# Nanobody design against a DUF6497 family protein

The target is a DUF6497 family protein from Roseobacteraceae, possibly a single domain of it: MSSALANPLPVDLPSGQDVSLQEVLLDEGTGELWVRFRFLAPQIARDAALISYEQAAPDMDYLCQTLALAYLRQHDLDPSRVVISLADRDVAFGQMDASATQFFESYRPDGDSCIWEAF

Starting nanobody binder, numbered sequentially rather than by an antibody scheme: EVQLVESGGGLVQAGESLRLSCAASGSTDGIIAMGWYRQPPGKQREGVAAINFRDQIAYAESVKGRFAISKANAKNTVYLQMNSLRPEDTAVYYCKVVYNFTAYWGQGTQVTVSS

Co-folded model of the target and the binder:
């Protein structure tokens, strides 16, 4: 158990689910800076059937628009991409876990906006 | 479980326009994104434009301002309006649909832009 994940974020997500920030990764593996915000979100577990991808996608938009952009400004970061990910359990970055449910979205930060990036 | 029917490709001169369409049929409840990729001669397939179920749109930088993606909600159909075509837009264009976290691809349609 990670103590960094003990406190759910005090935010009202569109879906109503509670999430906690697992970690923030600064990833330069592509030759550009990507900042990955990884959240623990138990309610997306597929066997629980509480929060579907369609319900969680607006949550990820909200987290990018609010938490991620604020983090970038606070730490003076200028990445080409922000990635928001939700996982129903603690999964190490880069590992496959067939029993885990994971959702993610990628965005290009543009001033005060997160622009959805499909590519 | 999802079938895709593409149309609209062809041969045009630089500066002209084409409109591609892609209709998804079958079990279409749960489509989360639709879009277009292209494979230029001798190059890897690349993203062109996509639209998701939240009506958010993404464009490749090389097509911004010239191409426009749209959808007809009731028809599960996505369109790509390609204006001010350039020779470098020559490629096989593929429709892609994401349904139940599985990507489905169309057969591809050739777009050739001559100078």
């Amino acid at each position: 158990m990670s103590s960094a994940l003990a406190n759910p974020l005090p935010v009202d997500l569109p879906s109503g689910q509670d999430v906690s920030l697992q970690e923030v990764l600064l990833d330069e593996g592509t030759g550009e800076l990507w900042v990955r915000f990884r959240f623990l979100a138990p309610q997306i577990a597929r066997d629980a059937a509480l929060i579907s991808y369609e319900q969680a996608a607006p949550d990820m938009d909200y987290l990018c628009q609010t938490l991620a952009l604020a983090y970038l400004r606070q730490h003076d970061l200028d990445p080409s991409r922000v990635v928001i990910s939700l996982a129903d359990r603690d999964v190490a970055f880069g590992q496959m876990d067939a029993s885990a449910t994971q959702f993610f979205e990628s965005y290009r930060p543009d001033g005060d906006s997160c622009i959805w990036e499909a590519f | 479980e999802v079938q895709l029917v593409e149309s609209g490709g062809g041969l045009v001169q630089a500066g002209e326009s084409l409109r591609l369409s892609c209709a998804a049929s079958g079990s279409t409840d749960g489509i989360i994104a639709m879009g277009w990729y292209r494979q230029p001669p001798g190059k890897q397939r690349e993203g062109v434009a996509a639209i998701n179920f939240r009506d958010q749109i993404a464009y490749a930088e090389s097509v911004k301002g010239r191409f426009a993606i749209s959808k007809a909600n009731a028809k599960n159909t996505v369109y790509l309006q390609m204006n001010s075509l350039r020779p470098e837009d020559t490629a096989v264009y593929y429709c892609k649909v994401v349904y139940n976290f599985t990507a489905y691809w169309g057969q591809g349609t050739q777009v050739t832009v001559s100078s």

All structures and binding outcomes described here are computed predictions, not experimental measurements.

Mutant 1. N52P likely makes a far poorer binder than the parent sequence (the best design so far, here the starting one). The binder's N52, in CDR2, rests against target W116, and with proline the model finds no reliable binding arrangement. Proline restricts the backbone and removes the side-chain amide, either of which could disturb the loop.

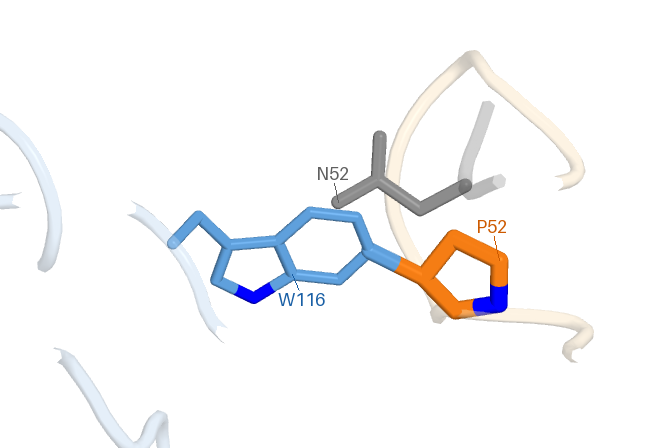
N52P beside target W116, with the old side chain in gray, the new one in orange and target residues in blue. In every panel, a dashed line is a polar contact in that particular model; the text counts only contacts that most of the models share.

Mutant 2. In the calculations, N52S/Q56Y appears to compromise binding severely. Both original CDR2 residues touch target W116, and the binder's Q56 also hydrogen-bonds to target D61. No dependable complex emerges, and the effect of the shorter serine cannot be separated from that of the bulkier tyrosine.

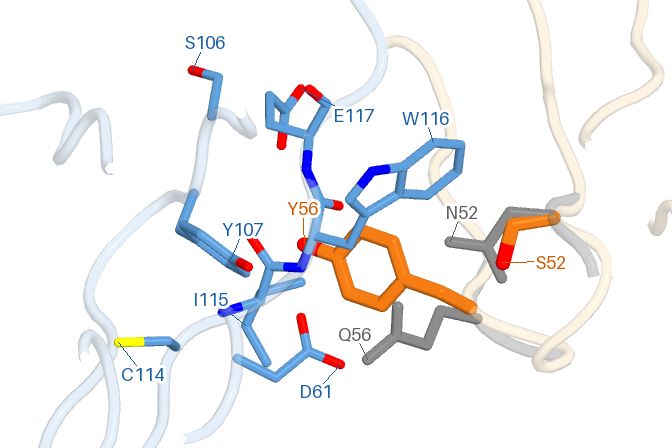
N52S/Q56Y overlaid on the parent's pose, with target residues including D61, Y107 and W116.

Mutant 3. N52V is predicted to make the binder stick to the target much less tightly. Valine is close to asparagine in size, yet the model cannot place this mutant with confidence. The CDR2 position beside target W116 may need asparagine's particular shape and polarity.

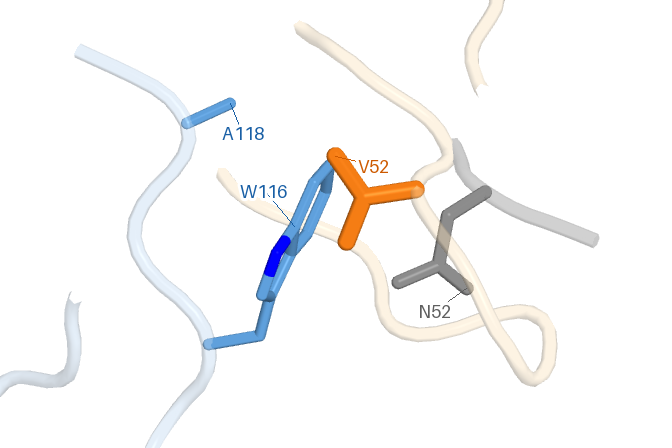
N52V overlaid on the parent's pose, near target W116 and A118.

Mutant 4. The Q56T/F101K variant is expected to engage the target far less strongly than the parent sequence. In the parent, Q56 bonds to target D61, while F101 in CDR3 lies against target Y53 and F103. Threonine may be too short to reach D61, and lysine gives up the aromatic ring, but the mutant's placement is too uncertain to show either effect.

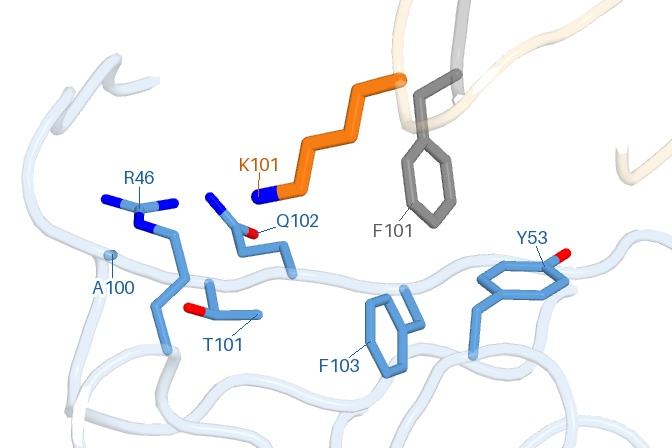
The F101K change, with target residues including Y53 and F103.

Mutant 5. Per the model, A50T/R54L probably impairs recognition of the target greatly. In CDR2, A50 sits against target W116 and F119, while R54 touches target A57 and P58 and forms salt bridges with D61 and E105. No convincing complex is found. Leucine cannot pair with those acidic residues, although crowding by threonine could also contribute.

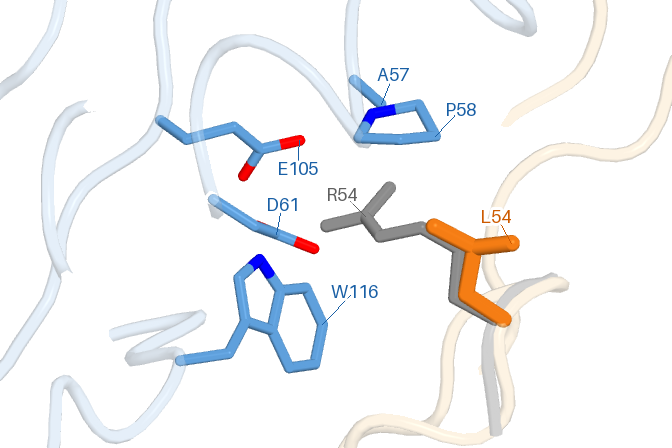
R54L overlaid on the parent's pose, among target A57, P58, D61, E105 and W116.

Mutant 6. After A50W, predicted binding deteriorates sharply. The largest side chain replaces the binder's methyl group beside target W116 and F119, and the binder has no clear docking position. There is probably too little room next to those two rings.

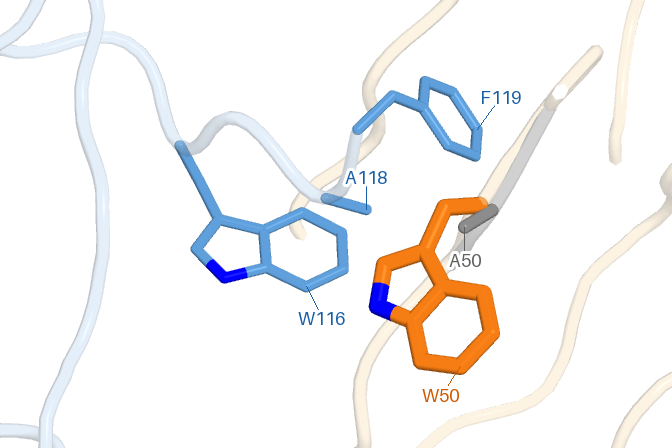
A50W overlaid on the parent's pose, beside target W116, A118 and F119.

Mutant 7. I57T/Y59I gives a binder predicted to be on par with the parent sequence. Binder position 57 only grazes target W116 with either residue. The binder's Y59 brushes target E117 and F119, and isoleucine keeps just the faint F119 contact. These CDR2 side chains seem peripheral, and neither change is carried forward.

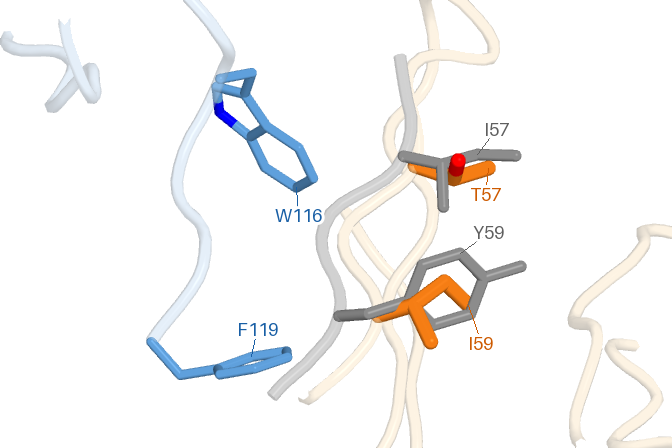
I57T/Y59I with target W116 and F119.

Mutant 8. In the calculations, I32W/Q56M appears to be neutral. In CDR1, W32 keeps isoleucine's contact with target Y53 and adds packing and a hydrogen bond to target E54. The binder's M56 still touches target D61 and W116 but lacks glutamine's hydrogen bond, and its F101 loses contact with target Y53. Gains and losses may cancel, and the parent sequence stays unchanged.

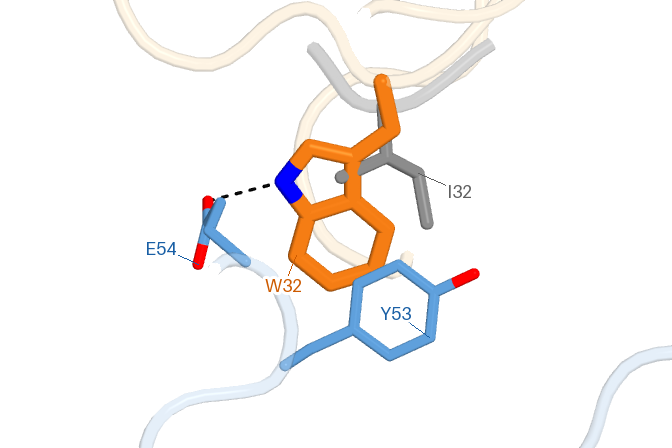
The I32W change beside target Y53 and E54.

Mutant 9. Put simply, A50V is expected to make the binder hold the target far less tightly. Alanine fits against target W116 and F119, whereas valine yields no trustworthy complex. Even a modest, branched addition seems hard to accommodate here.

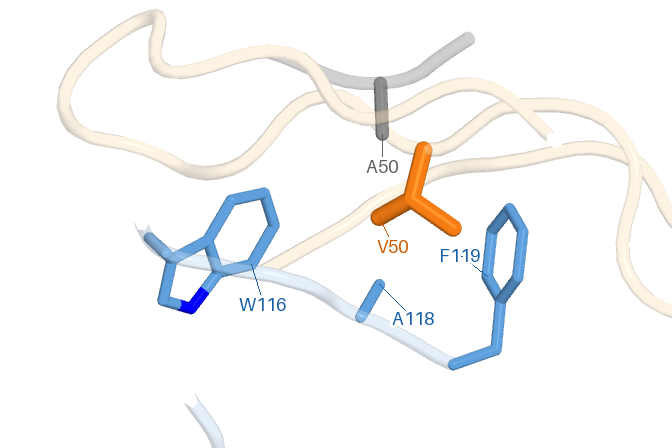
A50V with target W116, A118 and F119.

Mutant 10. The A58S variant is predicted to engage the target more strongly than the parent sequence. In CDR2, A58 lies along target W116, E117 and A118. Serine keeps those contacts, reaches target F119 and hydrogen-bonds to the backbone of W116 and A118. Its hydroxyl probably secures the end of the target chain while adding little bulk. A58S joins the parent sequence.

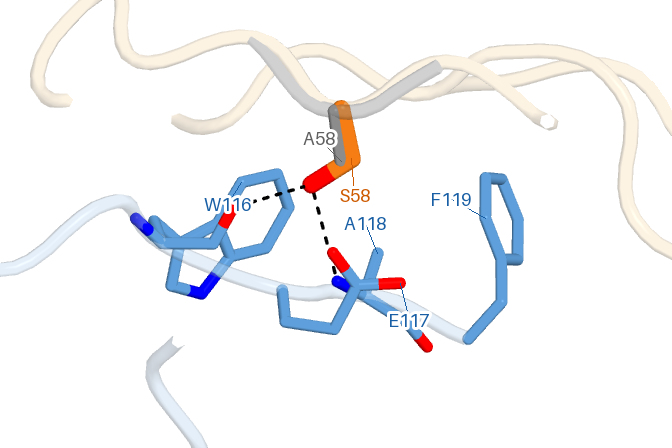
A58S alongside target W116, E117, A118 and F119.

Mutant 11. Per the model, Q56V probably impairs recognition severely relative to the new parent sequence. The binder's glutamine bonds to target D61 while lying against W116, and with valine no reliable arrangement is found. A short, branched, nonpolar side chain is unlikely to serve both partners.

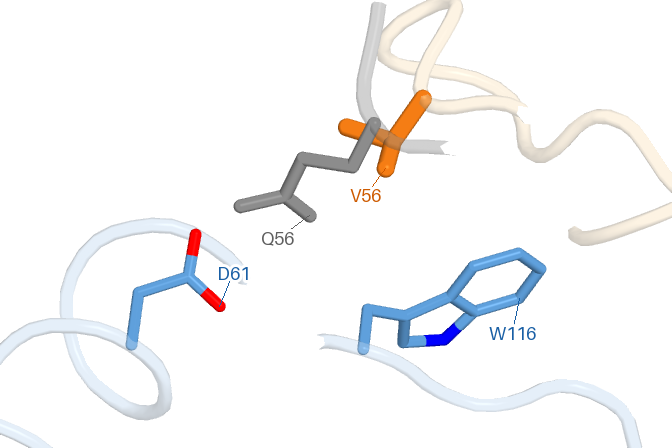
Q56V with target D61 and W116.

Mutant 12. After A50M/Q56E, computed binding deteriorates greatly. The binder's M50 keeps alanine's contacts with target W116 and F119 and adds A118. Its E56 still touches W116 but puts a negative charge near target D61 in place of a hydrogen bond, and its R54 loses the salt bridge to target E105. Charge repulsion is a plausible cause, though the larger methionine may share the blame.

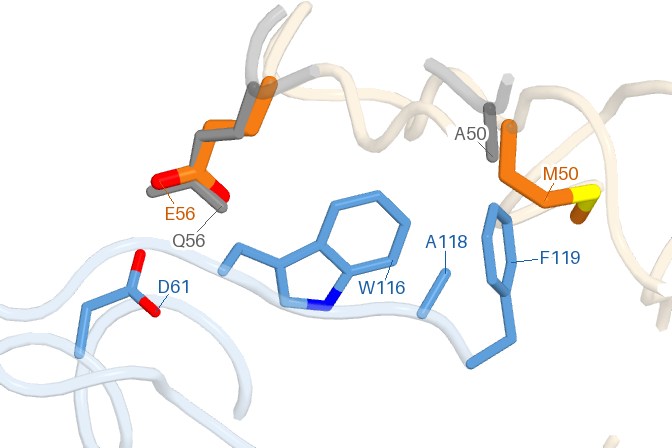
A50M/Q56E with target D61, W116, A118 and F119.

Mutant 13. F53I is predicted to give a poorer binder than the parent sequence. In CDR2, F53 covers E54 and A57 on a target helix, while isoleucine reaches only E54. The binder's A50 also loses contact with target F119, which suggests a shift in how the nanobody sits.

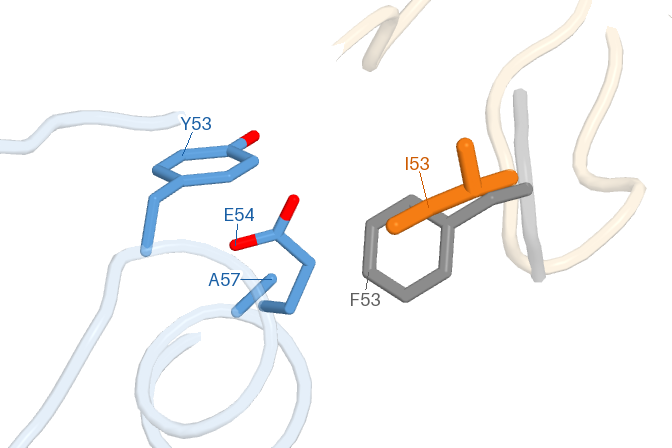
The binder's F53I beside target Y53, E54 and A57.

Mutant 14. In the calculations, N52R/F101I appears to compromise binding heavily. The parent's N52 touches target W116 and its F101 touches target Y53, but the mutant cannot be placed reliably. A long, charged arginine may not fit where asparagine does, in line with the other changes at position 52, though its effect is not isolated.

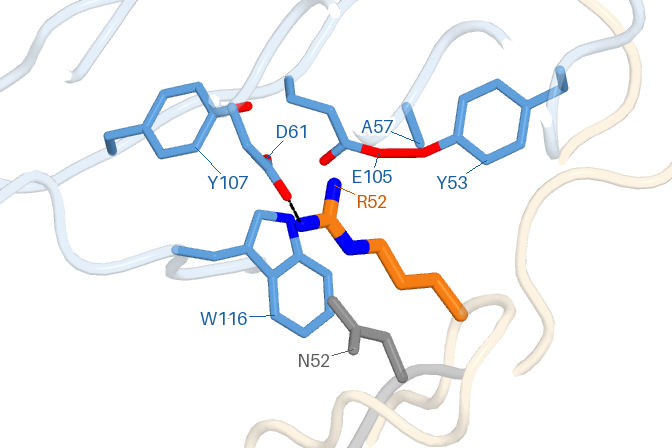
The N52R change, with target residues including D61, E105 and W116.

Mutant 15. I51F/S58D is expected to make the binder stick much less tightly. In CDR2, I51 has only a glancing contact with target W116, whereas S58 bonds to the target backbone. The model settles on no clear complex. Aspartate adds charge and cannot donate a hydrogen bond as serine does, and phenylalanine might disturb the nanobody's own packing.

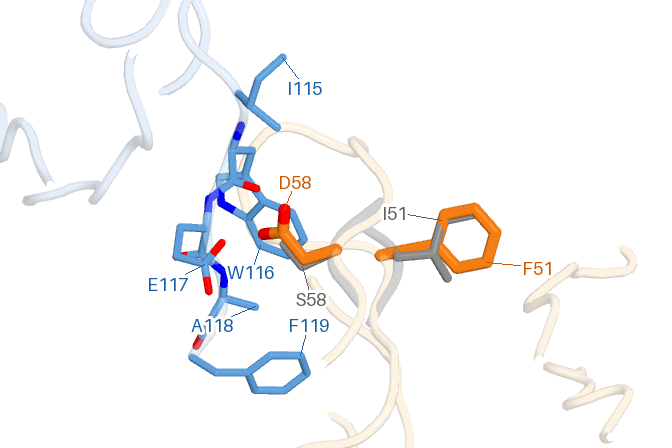
I51F/S58D overlaid on the parent's pose, along target I115 to F119.

Mutant 16. The Q56Y variant is predicted to engage the target far less strongly than the parent sequence. Tyrosine still lies against target W116, but glutamine's hydrogen bond to target D61 is gone. Unlike the methionine in mutant 8, the rigid ring makes no replacement contact with D61, which may explain the difference.

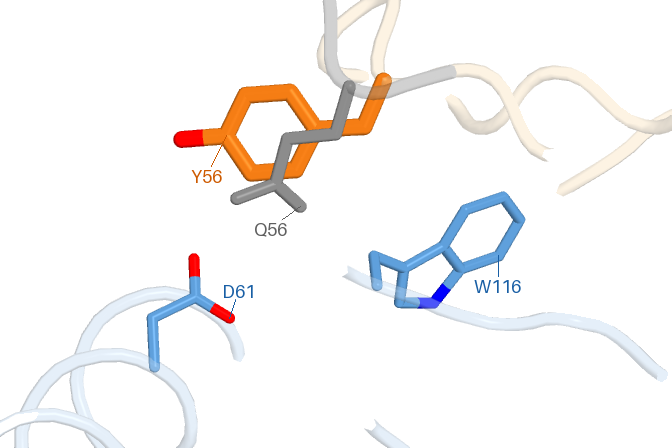
Q56Y with target D61 and W116.

Mutant 17. Per the model, F53Y probably impairs recognition greatly. The binder's phenylalanine rests on target E54 and A57, and adding just a hydroxyl leaves no credible bound arrangement. Burying that polar group may be costly, but the contacts do not explain so large an effect.

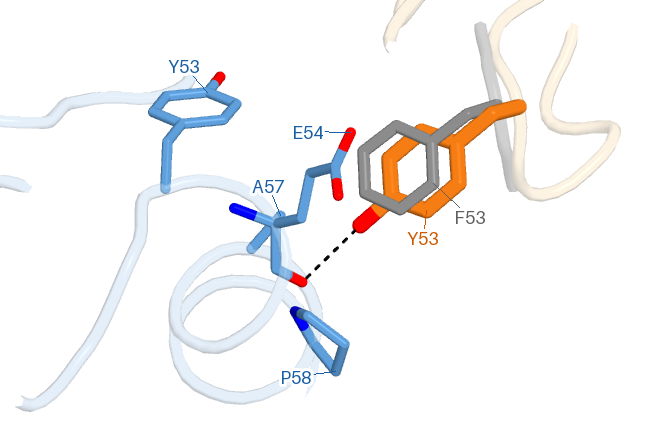
The binder's F53Y beside target Y53, E54, A57 and P58.

Mutant 18. After I32L/F101K, predicted binding improves. In CDR1, L32 keeps isoleucine's contact with target Y53 and extends to target E54. In CDR3, K101 gives up phenylalanine's contact with Y53 and finds no lasting partner. Leucine may fit the helix better while lysine faces solvent, but neither change is tested alone. Both join the parent sequence.

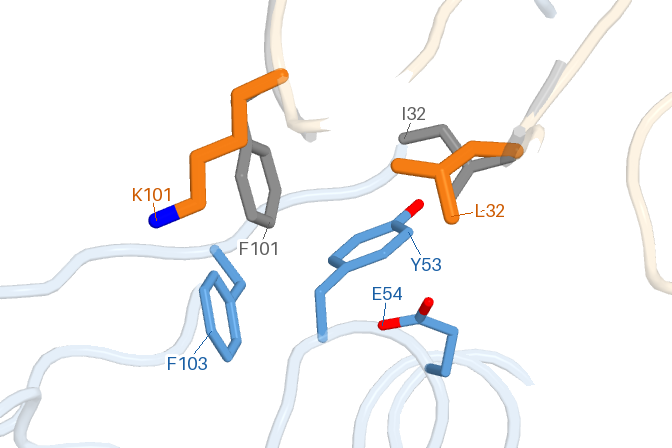
I32L/F101K with target Y53, E54 and F103.

Mutant 19. F53M is predicted to give a poorer binder than this updated parent sequence. Like isoleucine, methionine keeps the contact with target E54 and loses the one with A57. Hydrophobicity alone seems insufficient, and phenylalanine's flat ring probably spans the helix better.

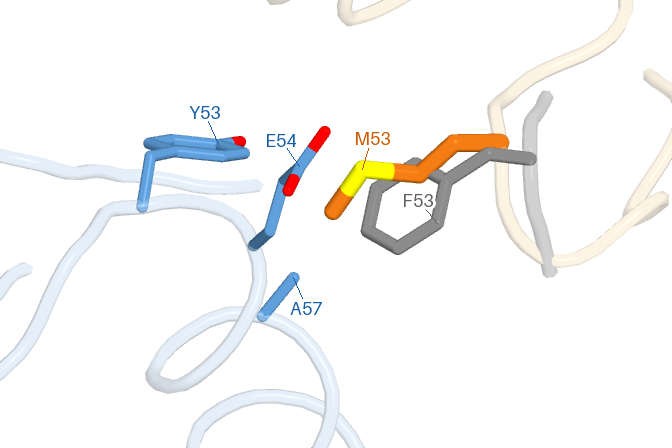
The binder's F53M beside target Y53, E54 and A57.

The best design overall is mutant 18, which carries I32L/A58S/F101K. It is predicted to be a far better binder than the starting nanobody, with moderate confidence in the modelled interface.

Final sequence: EVQLVESGGGLVQAGESLRLSCAASGSTDGILAMGWYRQPPGKQREGVAAINFRDQISYAESVKGRFAISKANAKNTVYLQMNSLRPEDTAVYYCKVVYNKTAYWGQGTQVTVSS

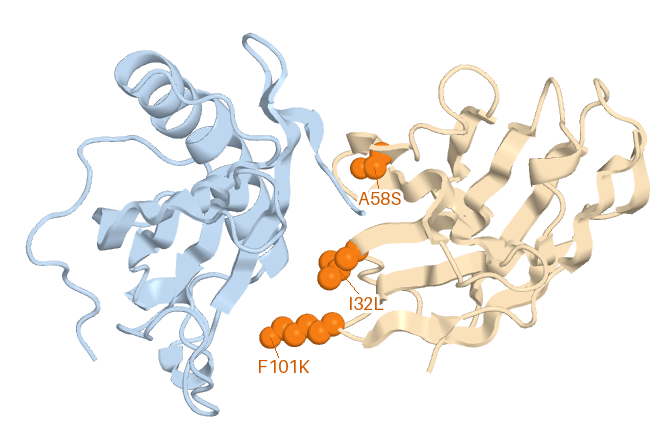
The whole final complex, with the target in pale blue, the binder in pale orange and the side chains changed by I32L/A58S/F101K as orange spheres.

The predictions favor an interface carried mainly by CDR2. Around target W116 to F119, they favor a small alanine at binder position 50, asparagine at 52 and a serine at 58 that bonds to the target backbone, with the binder's framework Y37 resting on F119. The target's acidic D61 and E105 pair with the binder's R54, though that residue is never changed alone. Binder position 56 seems to need a long, flexible, uncharged side chain that reaches both D61 and W116, as glutamine does.

Along the target helix bearing Y53, E54 and A57, the predictions favor phenylalanine at binder position 53, and leucine at 32 in combination with lysine at 101. Binder positions 57 and 59 look tolerant. The changes to avoid in the binder are added bulk at 50, replacement of N52 or F53, and short branched or aromatic residues at 56. Evidence from paired changes also argues against acidic residues at 56 or 58 and against losing the positive charge at 54.